At the very start of the target chain sits a methionine, offering a binder both a greasy side chain and a backbone to hydrogen-bond with. The target is a DUF4325 domain-containing protein from Budvicia aquatica, possibly just one domain of it.

Target sequence: MINILLKNFSNTPFGRWSSDGPDNGERFRKEILLPAFKNSDEDILLDLRGISIGIGSSFLEESIGGLIRKEYIAKDEVKKRLVVEADLSFYKNLVDNLINKATPQN

The binder is an antibody Fv, with VH and VL each numbered sequentially.

Starting design: VH: EVQLVQSGPEVKKPGASIKVSCRASGYTFTNYIITWVRQAPGQGLEWMGWILVKNGNTNSAQKFQGRVTMTTDTSTSTAYMEVRSLRSDDTAVYYCARQPQFFTTSNNEIYWGQGTLVTVSS VL: DIVMTQSPLSLPVTLGQPASISCRSSRGHDNPKLDRLLNWFQQRPGQSPRRLIHNLDKRDSGVPDRFSGSGSRTDFTLKISRVEAEDVGVYYCMQEVHYPPTFGQGTKVEIK

In silico complex, binder last:
Amino acid sequence: MINILLKNFSNTPFGRWSSDGPDNGERFRKEILLPAFKNSDEDILLDLRGISIGIGSSFLEESIGGLIRKEYIAKDEVKKRLVVEADLSFYKNLVDNLINKATPQN
Amino acid sequence: EVQLVQSGPEVKKPGASIKVSCRASGYTFTNYIITWVRQAPGQGLEWMGWILVKNGNTNSAQKFQGRVTMTTDTSTSTAYMEVRSLRSDDTAVYYCARQPQFFTTSNNEIYWGQGTLVTVSS
Amino acid sequence: DIVMTQSPLSLPVTLGQPASISCRSSRGHDNPKLDRLLNWFQQRPGQSPRRLIHNLDKRDSGVPDRFSGSGSRTDFTLKISRVEAEDVGVYYCMQEVHYPPTFGQGTKVEIK
């Protein structure tokens, strides 16, 4: 299992793209999440704990939903391999909803 | 060859501070996490925290928050761990360890410093 | 913090015989994939710690195949199939499921 702690990426993850700031969801997806999915078949723990200011739905949708929408990782693969830990069950439910709603873009 | 060389043993009085250094060589310093673990004499291991060298982000156990500061100097490839307001129960061997942010088939090793004995006595 | 309880705390062993160390977590979890966030460390006399096993059952580089890890939920085991003189030391389990990571209190392996 690959362990990814979001706090290692940023104490203040925010927004979708570089126009929103440096610690955005697209950068997290491309630099951290996508390589973890492609370089191994292992399950991936995404640990959201320790972000005191909270985590925006836009960040999570761009980073995780973007795996399906923009990187074309199969939805069933993301559901099977991604394990989310968080201080609040709200974030686990939010991620589940984001994955269920994501569809590949053309 | 990956090496972590720590500063020598120190004796401190209660209320003082200590800054332990961990000099890294043999790898690209900014690509890794430095973890700090301590061990009181005759006792087990205790995880203290880590620093991601690339961006300076830290994470530490709750019991050390407010007393422990972890930093790096990339120009000298050196990590530092400072404990303030020392107490006698901070007497321990302090270890630094290098580990990847996440493990892969080709990048899965942990390397340890030799340890630094810090003795806190009145 | 999660308490990791090791048993036994002292383990005298005859050379060439098997050894088994148990580690129990004070807190379970609902996702069985998290069982993999358990590690085993060895500390030989006068040396720095060394990780032996990561991700439940995966040996670190250079670790002999006589070492194996297993377990699930709250109960984990390190086995040494045939103890050698170089295996003397203290063994620690460590969990990474709950923050902060925590070690067991250690099991001292000695040749009797």

All structures and outcomes here are computed, and none has been checked by experiment. Each variant is compared with the working design, the best so far, and its swaps are kept only if it improves on that design.

## VL 99 and 101

Upon swapping Y to L at position 99 and P to R at position 101 of VL, the complex is predicted to form far more readily. In CDR-L3, Y99 grazes target R49 and P101 has no steady partner; afterwards, L99 grazes target L5 and R101 grazes N3 and L5. Nearby, VL N31 and L34 gain contact with target V83, and VL H98 hydrogen-bonds to R49, although VH loses some contact with N8 and F9. The light chain may be seating better, but neither swap can be credited alone. Both enter the working design.

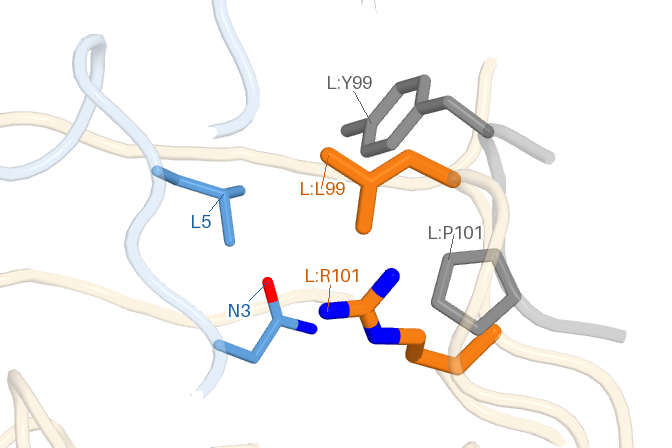
VL Y to L at 99 and P to R at 101 near target N3 and L5, with old side chains gray, new ones orange and target residues blue. These views use one predicted model apiece and draw its polar contacts as dashes; the description keeps to bonds found in a majority of the models.

## VH 105

If VH undergoes T to P at position 105, the complex is expected to form more readily. The threonine has no steady contact, and the proline only brushes target S40 and E42. Proline restricts the backbone, so it may help by steadying CDR-H3. This swap is kept.

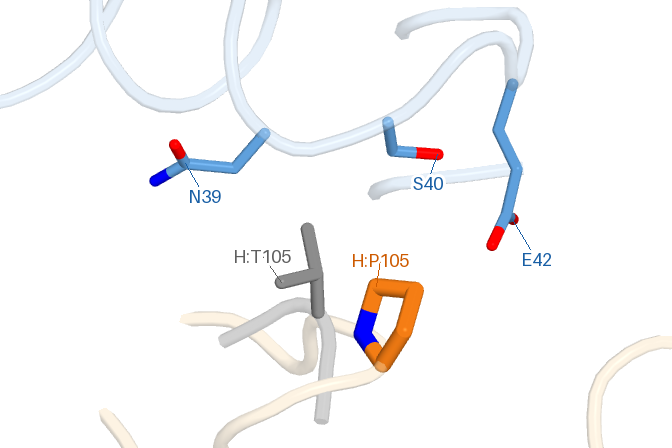
VH T to P at 105, with target N39, S40 and E42.

## VH 52

For L to V at position 52 of VH, the prediction is favorable. Both side chains rest against target N8 from CDR-H2. Elsewhere, VL K33 gains target M1 while VL L34 loses V83. The shorter valine may fit more comfortably, though the contacts give no clear reason. It joins the working design.

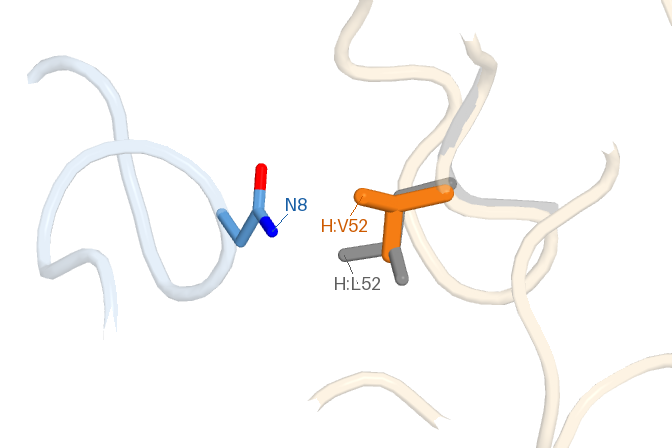
VH L to V at 52, beside target N8.

## VH 103 and VL 101

Modeled next are F to Q at position 103 of VH and R to G at position 101 of VL, which appear to impair binding severely. Position 103 skims target I2 either way, but glycine gives up the arginine's light touch on N3 and L5. VH W50 also loses target N8, and VH N59 loses K7. Either swap could be responsible.

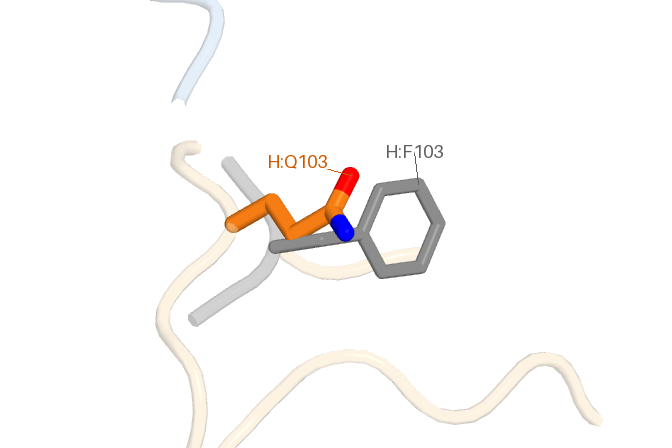
VH F to Q at 103, with no target residue close enough to draw.

## VL 36

Edited by R to I at position 36 of VL, the binder is predicted to bind much less strongly. This CDR-L1 arginine has no steady target contact, whereas isoleucine meets M1. However, VL K33 loses M1, and VH W50 and N59 lose packing against target L5 and K7. One new hydrophobic contact seems to come at the expense of several others.

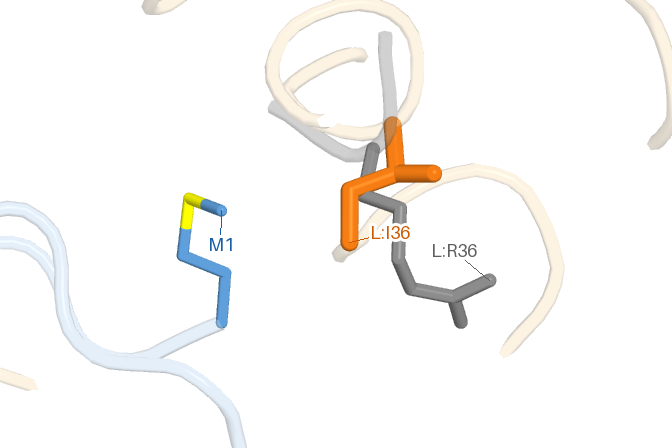
VL R to I at 36, beside target M1.

## VH 102

Upon swapping F to Y at position 102 of VH, the modeled complex forms about as readily. Both rings lie against target I2, I4 and I32. This hydrophobic patch apparently tolerates the added hydroxyl without rewarding it, and phenylalanine stays.

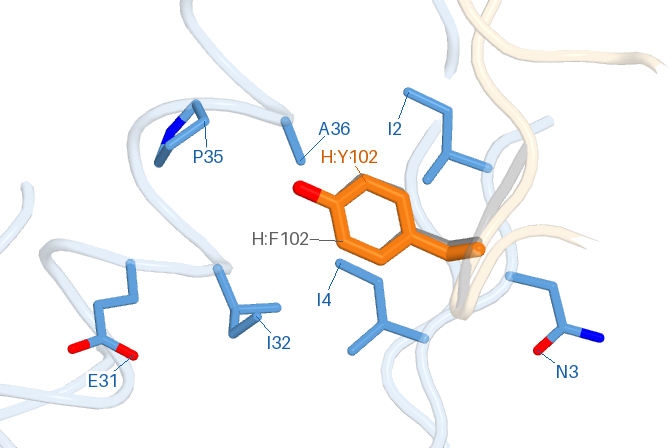
VH F to Y at 102, with target I2, I4, I32 and neighbors.

## VL 96

If VL undergoes E to V at position 96, the complex is expected to form about as readily. Both residues hydrogen-bond to target N3 through their backbone, which may explain why the side chain matters little. Some packing against target N3 and L5 disappears elsewhere without evident cost.

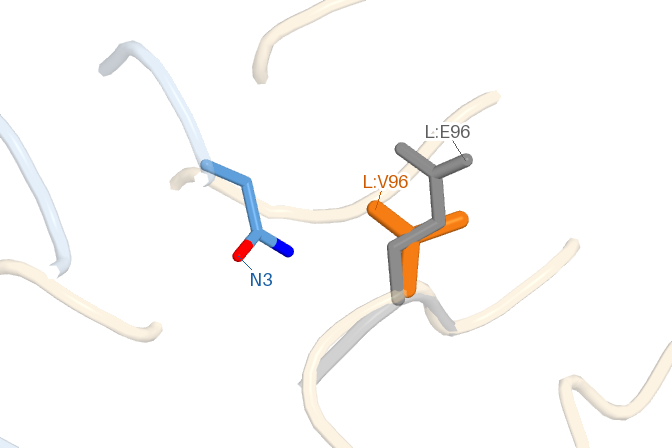
VL E to V at 96, beside target N3.

## VL 31 and 55

For N to Y at position 31 with N to I at position 55, both in VL, the prediction is strongly unfavorable. In the working design, N31 touches target V83, while N55 in CDR-L2 lies against M1 and hydrogen-bonds to its backbone. The variant cannot be placed reliably on the target, so its contacts are unknown. Isoleucine's side chain cannot make that bond and tyrosine adds bulk, but their effects cannot be separated.

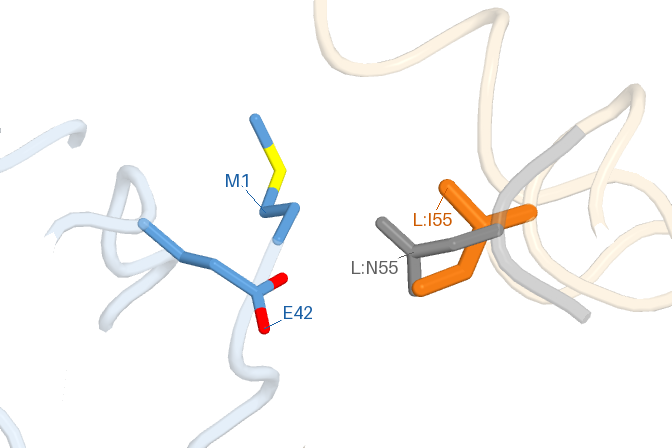
VL N to I at 55, with target M1 and E42.

## VH 55 and VL 55

Here we model N to G at position 55 of VH and N to E at position 55 of VL, and binding appears greatly impaired. Glycine loses the hydrogen bonds to the backbone of target N8 and F9. Glutamate keeps the M1 contacts but brings negative charge close to target E42. Lost bonds and repulsion are both plausible causes.

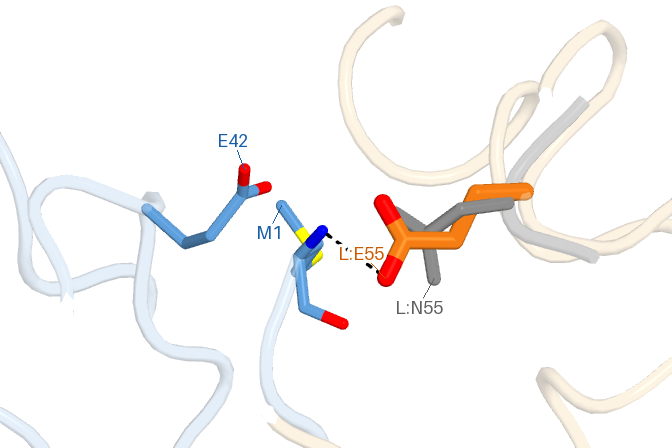
VL N to E at 55, with target M1 and E42.

## VL 31

Edited by N to M at position 31 of VL, the binder is predicted to bind less strongly. Methionine retains target V83 and reaches E85, but VL K33 loses V83 and VL L99 loses target L5. The longer side chain may crowd its neighbors.

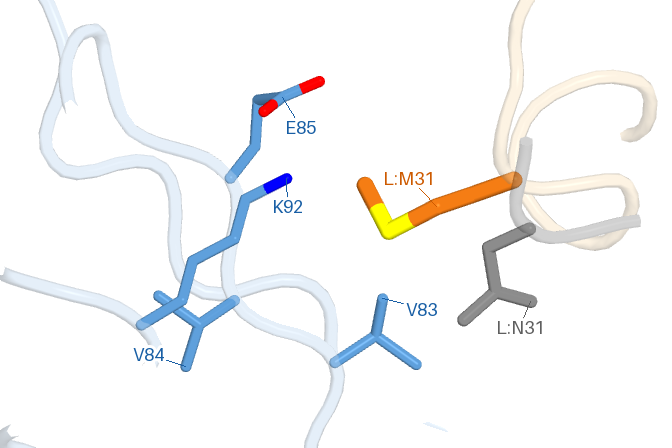
VL N to M at 31, with target V83, V84, E85 and K92.

## VL 33

Upon swapping K to Q at position 33 of VL, the computed complex forms far less readily. Lysine lies along target M1, D43 and V83, forms a salt bridge with D43 and hydrogen-bonds to the K80 backbone. Glutamine keeps only M1 and a hydrogen bond to D43, and neighboring VL L34 loses target M1 and E85. Both the charge and the reach of lysine probably matter.

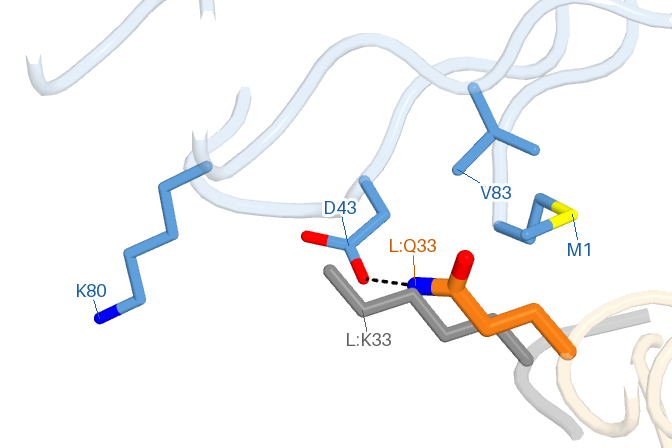
VL K to Q at 33, with target M1, D43, K80 and V83.

## VL 55

If VL undergoes N to F at position 55, the complex is expected to form much less readily. The ring still touches target M1, but the backbone hydrogen bond goes, as do contacts elsewhere with target N3, L5 and V83. Taken with the earlier variants, this suggests a need for a small, uncharged hydrogen-bonding side chain.

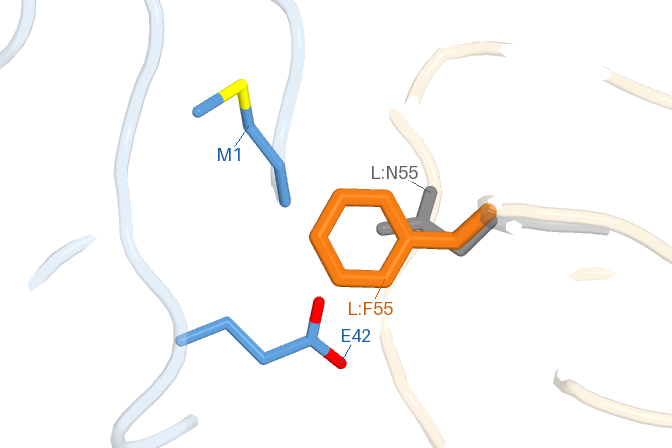
VL N to F at 55, with target M1 and E42.

## VL 37

For L to F at position 37 of VL, the prediction is essentially no effect. Leucine contacts target M1 and N3, and phenylalanine adds I2 and L45. Losses elsewhere at target L5 and V83 may cancel the gain, so leucine stays.

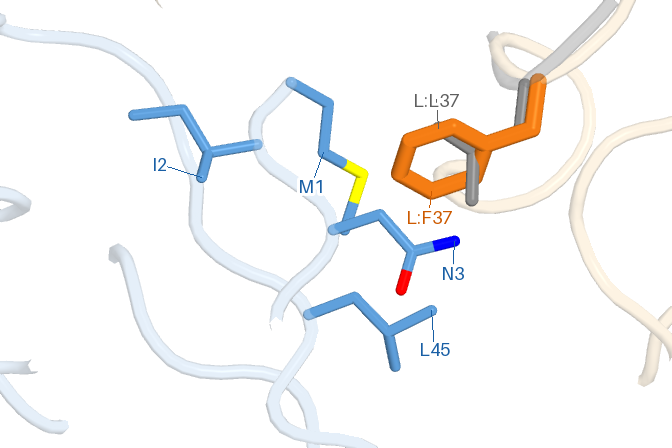
VL L to F at 37, with target M1, I2, N3 and L45.

## VL 36 again

Now we model R to N at position 36 of VL, which appears to impair binding. Asparagine just brushes target M1, while VL K33 loses M1 and VL L99 loses target L5. Since polar and hydrophobic replacements both do harm, arginine may act indirectly, perhaps by supporting the loop's shape.

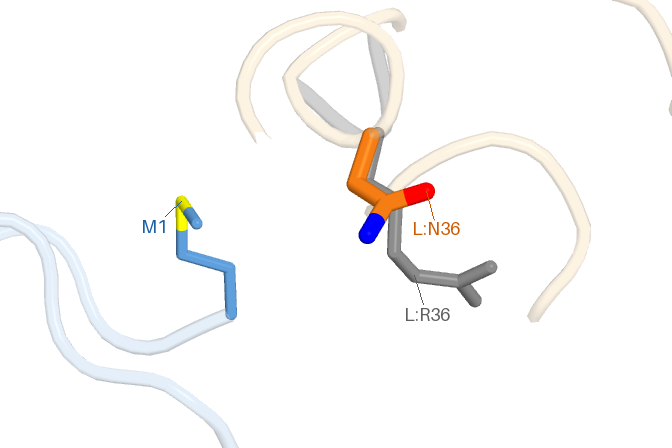
VL R to N at 36, beside target M1.

## VH 102 and VL 37

Edited by F to Y at position 102 of VH and L to D at position 37 of VL, the binder is predicted to bind far less strongly. No trustworthy arrangement of the complex emerges. Because the tyrosine alone is neutral, suspicion falls on aspartate, which puts a charge where leucine meets target M1 and N3.

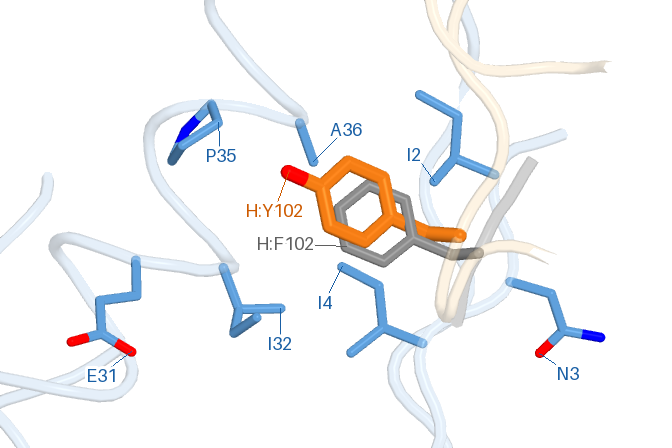
VH F to Y at 102, with target I2, I4, I32 and neighbors.

## VH 102 again

Upon swapping F to R at position 102 of VH, the modeled complex forms less readily. Arginine makes no steady contact, abandoning target I2, I4 and I32. VH F103 picks up I2, but contacts elsewhere with target M1, L5 and K7 are lost. A flexible, charged side chain seems a poor substitute for a ring on this greasy patch.

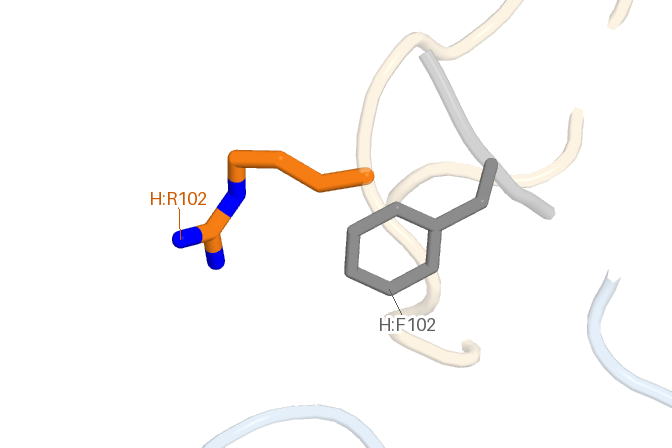
VH F to R at 102, with the old binder laid onto the new pose and no target residue close enough to draw.

## What the target wants

The best design carries four swaps: in VH, L to V at 52 and T to P at 105; in VL, Y to L at 99 and P to R at 101. Its predicted binding is far better than the start's, and its interface is modeled with confidence.

Final design: VH: EVQLVQSGPEVKKPGASIKVSCRASGYTFTNYIITWVRQAPGQGLEWMGWIVVKNGNTNSAQKFQGRVTMTTDTSTSTAYMEVRSLRSDDTAVYYCARQPQFFTPSNNEIYWGQGTLVTVSS VL: DIVMTQSPLSLPVTLGQPASISCRSSRGHDNPKLDRLLNWFQQRPGQSPRRLIHNLDKRDSGVPDRFSGSGSRTDFTLKISRVEAEDVGVYYCMQEVHLPRTFGQGTKVEIK

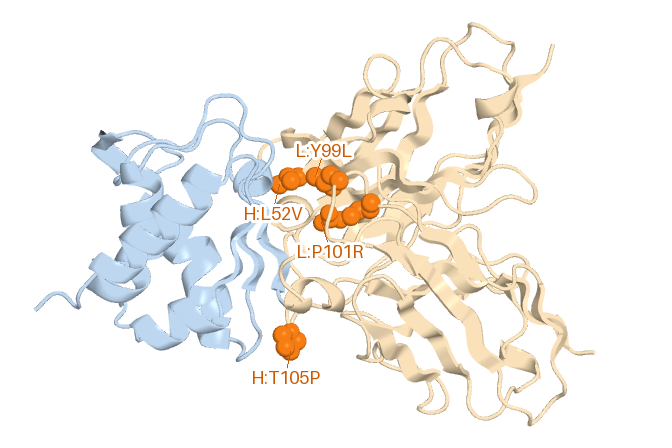
The final complex, with the target pale blue, the binder pale orange and changed side chains as orange spheres.

The predictions favor surrounding target M1 with lysine at VL 33, which also pairs with target D43, asparagine at VL 55, and leucine or phenylalanine at VL 37. They favor an aromatic ring at VH 102 over target I2, I4 and I32. In the modeled interface, VH W50 and the asparagines at VH 55, 57 and 59 hold target K7 to F9, while CDR-L3 spans N3, L5 and R49.

Valine at VH 52, proline at VH 105 and the pairing of VL L99 with R101 are also favored, as is keeping VL N31 and R36. The predictions argue against charges on the hydrophobic contacts and, less certainly, an acid near target E42. They also discourage reaching for extra contacts with side chains that unsettle the existing ones.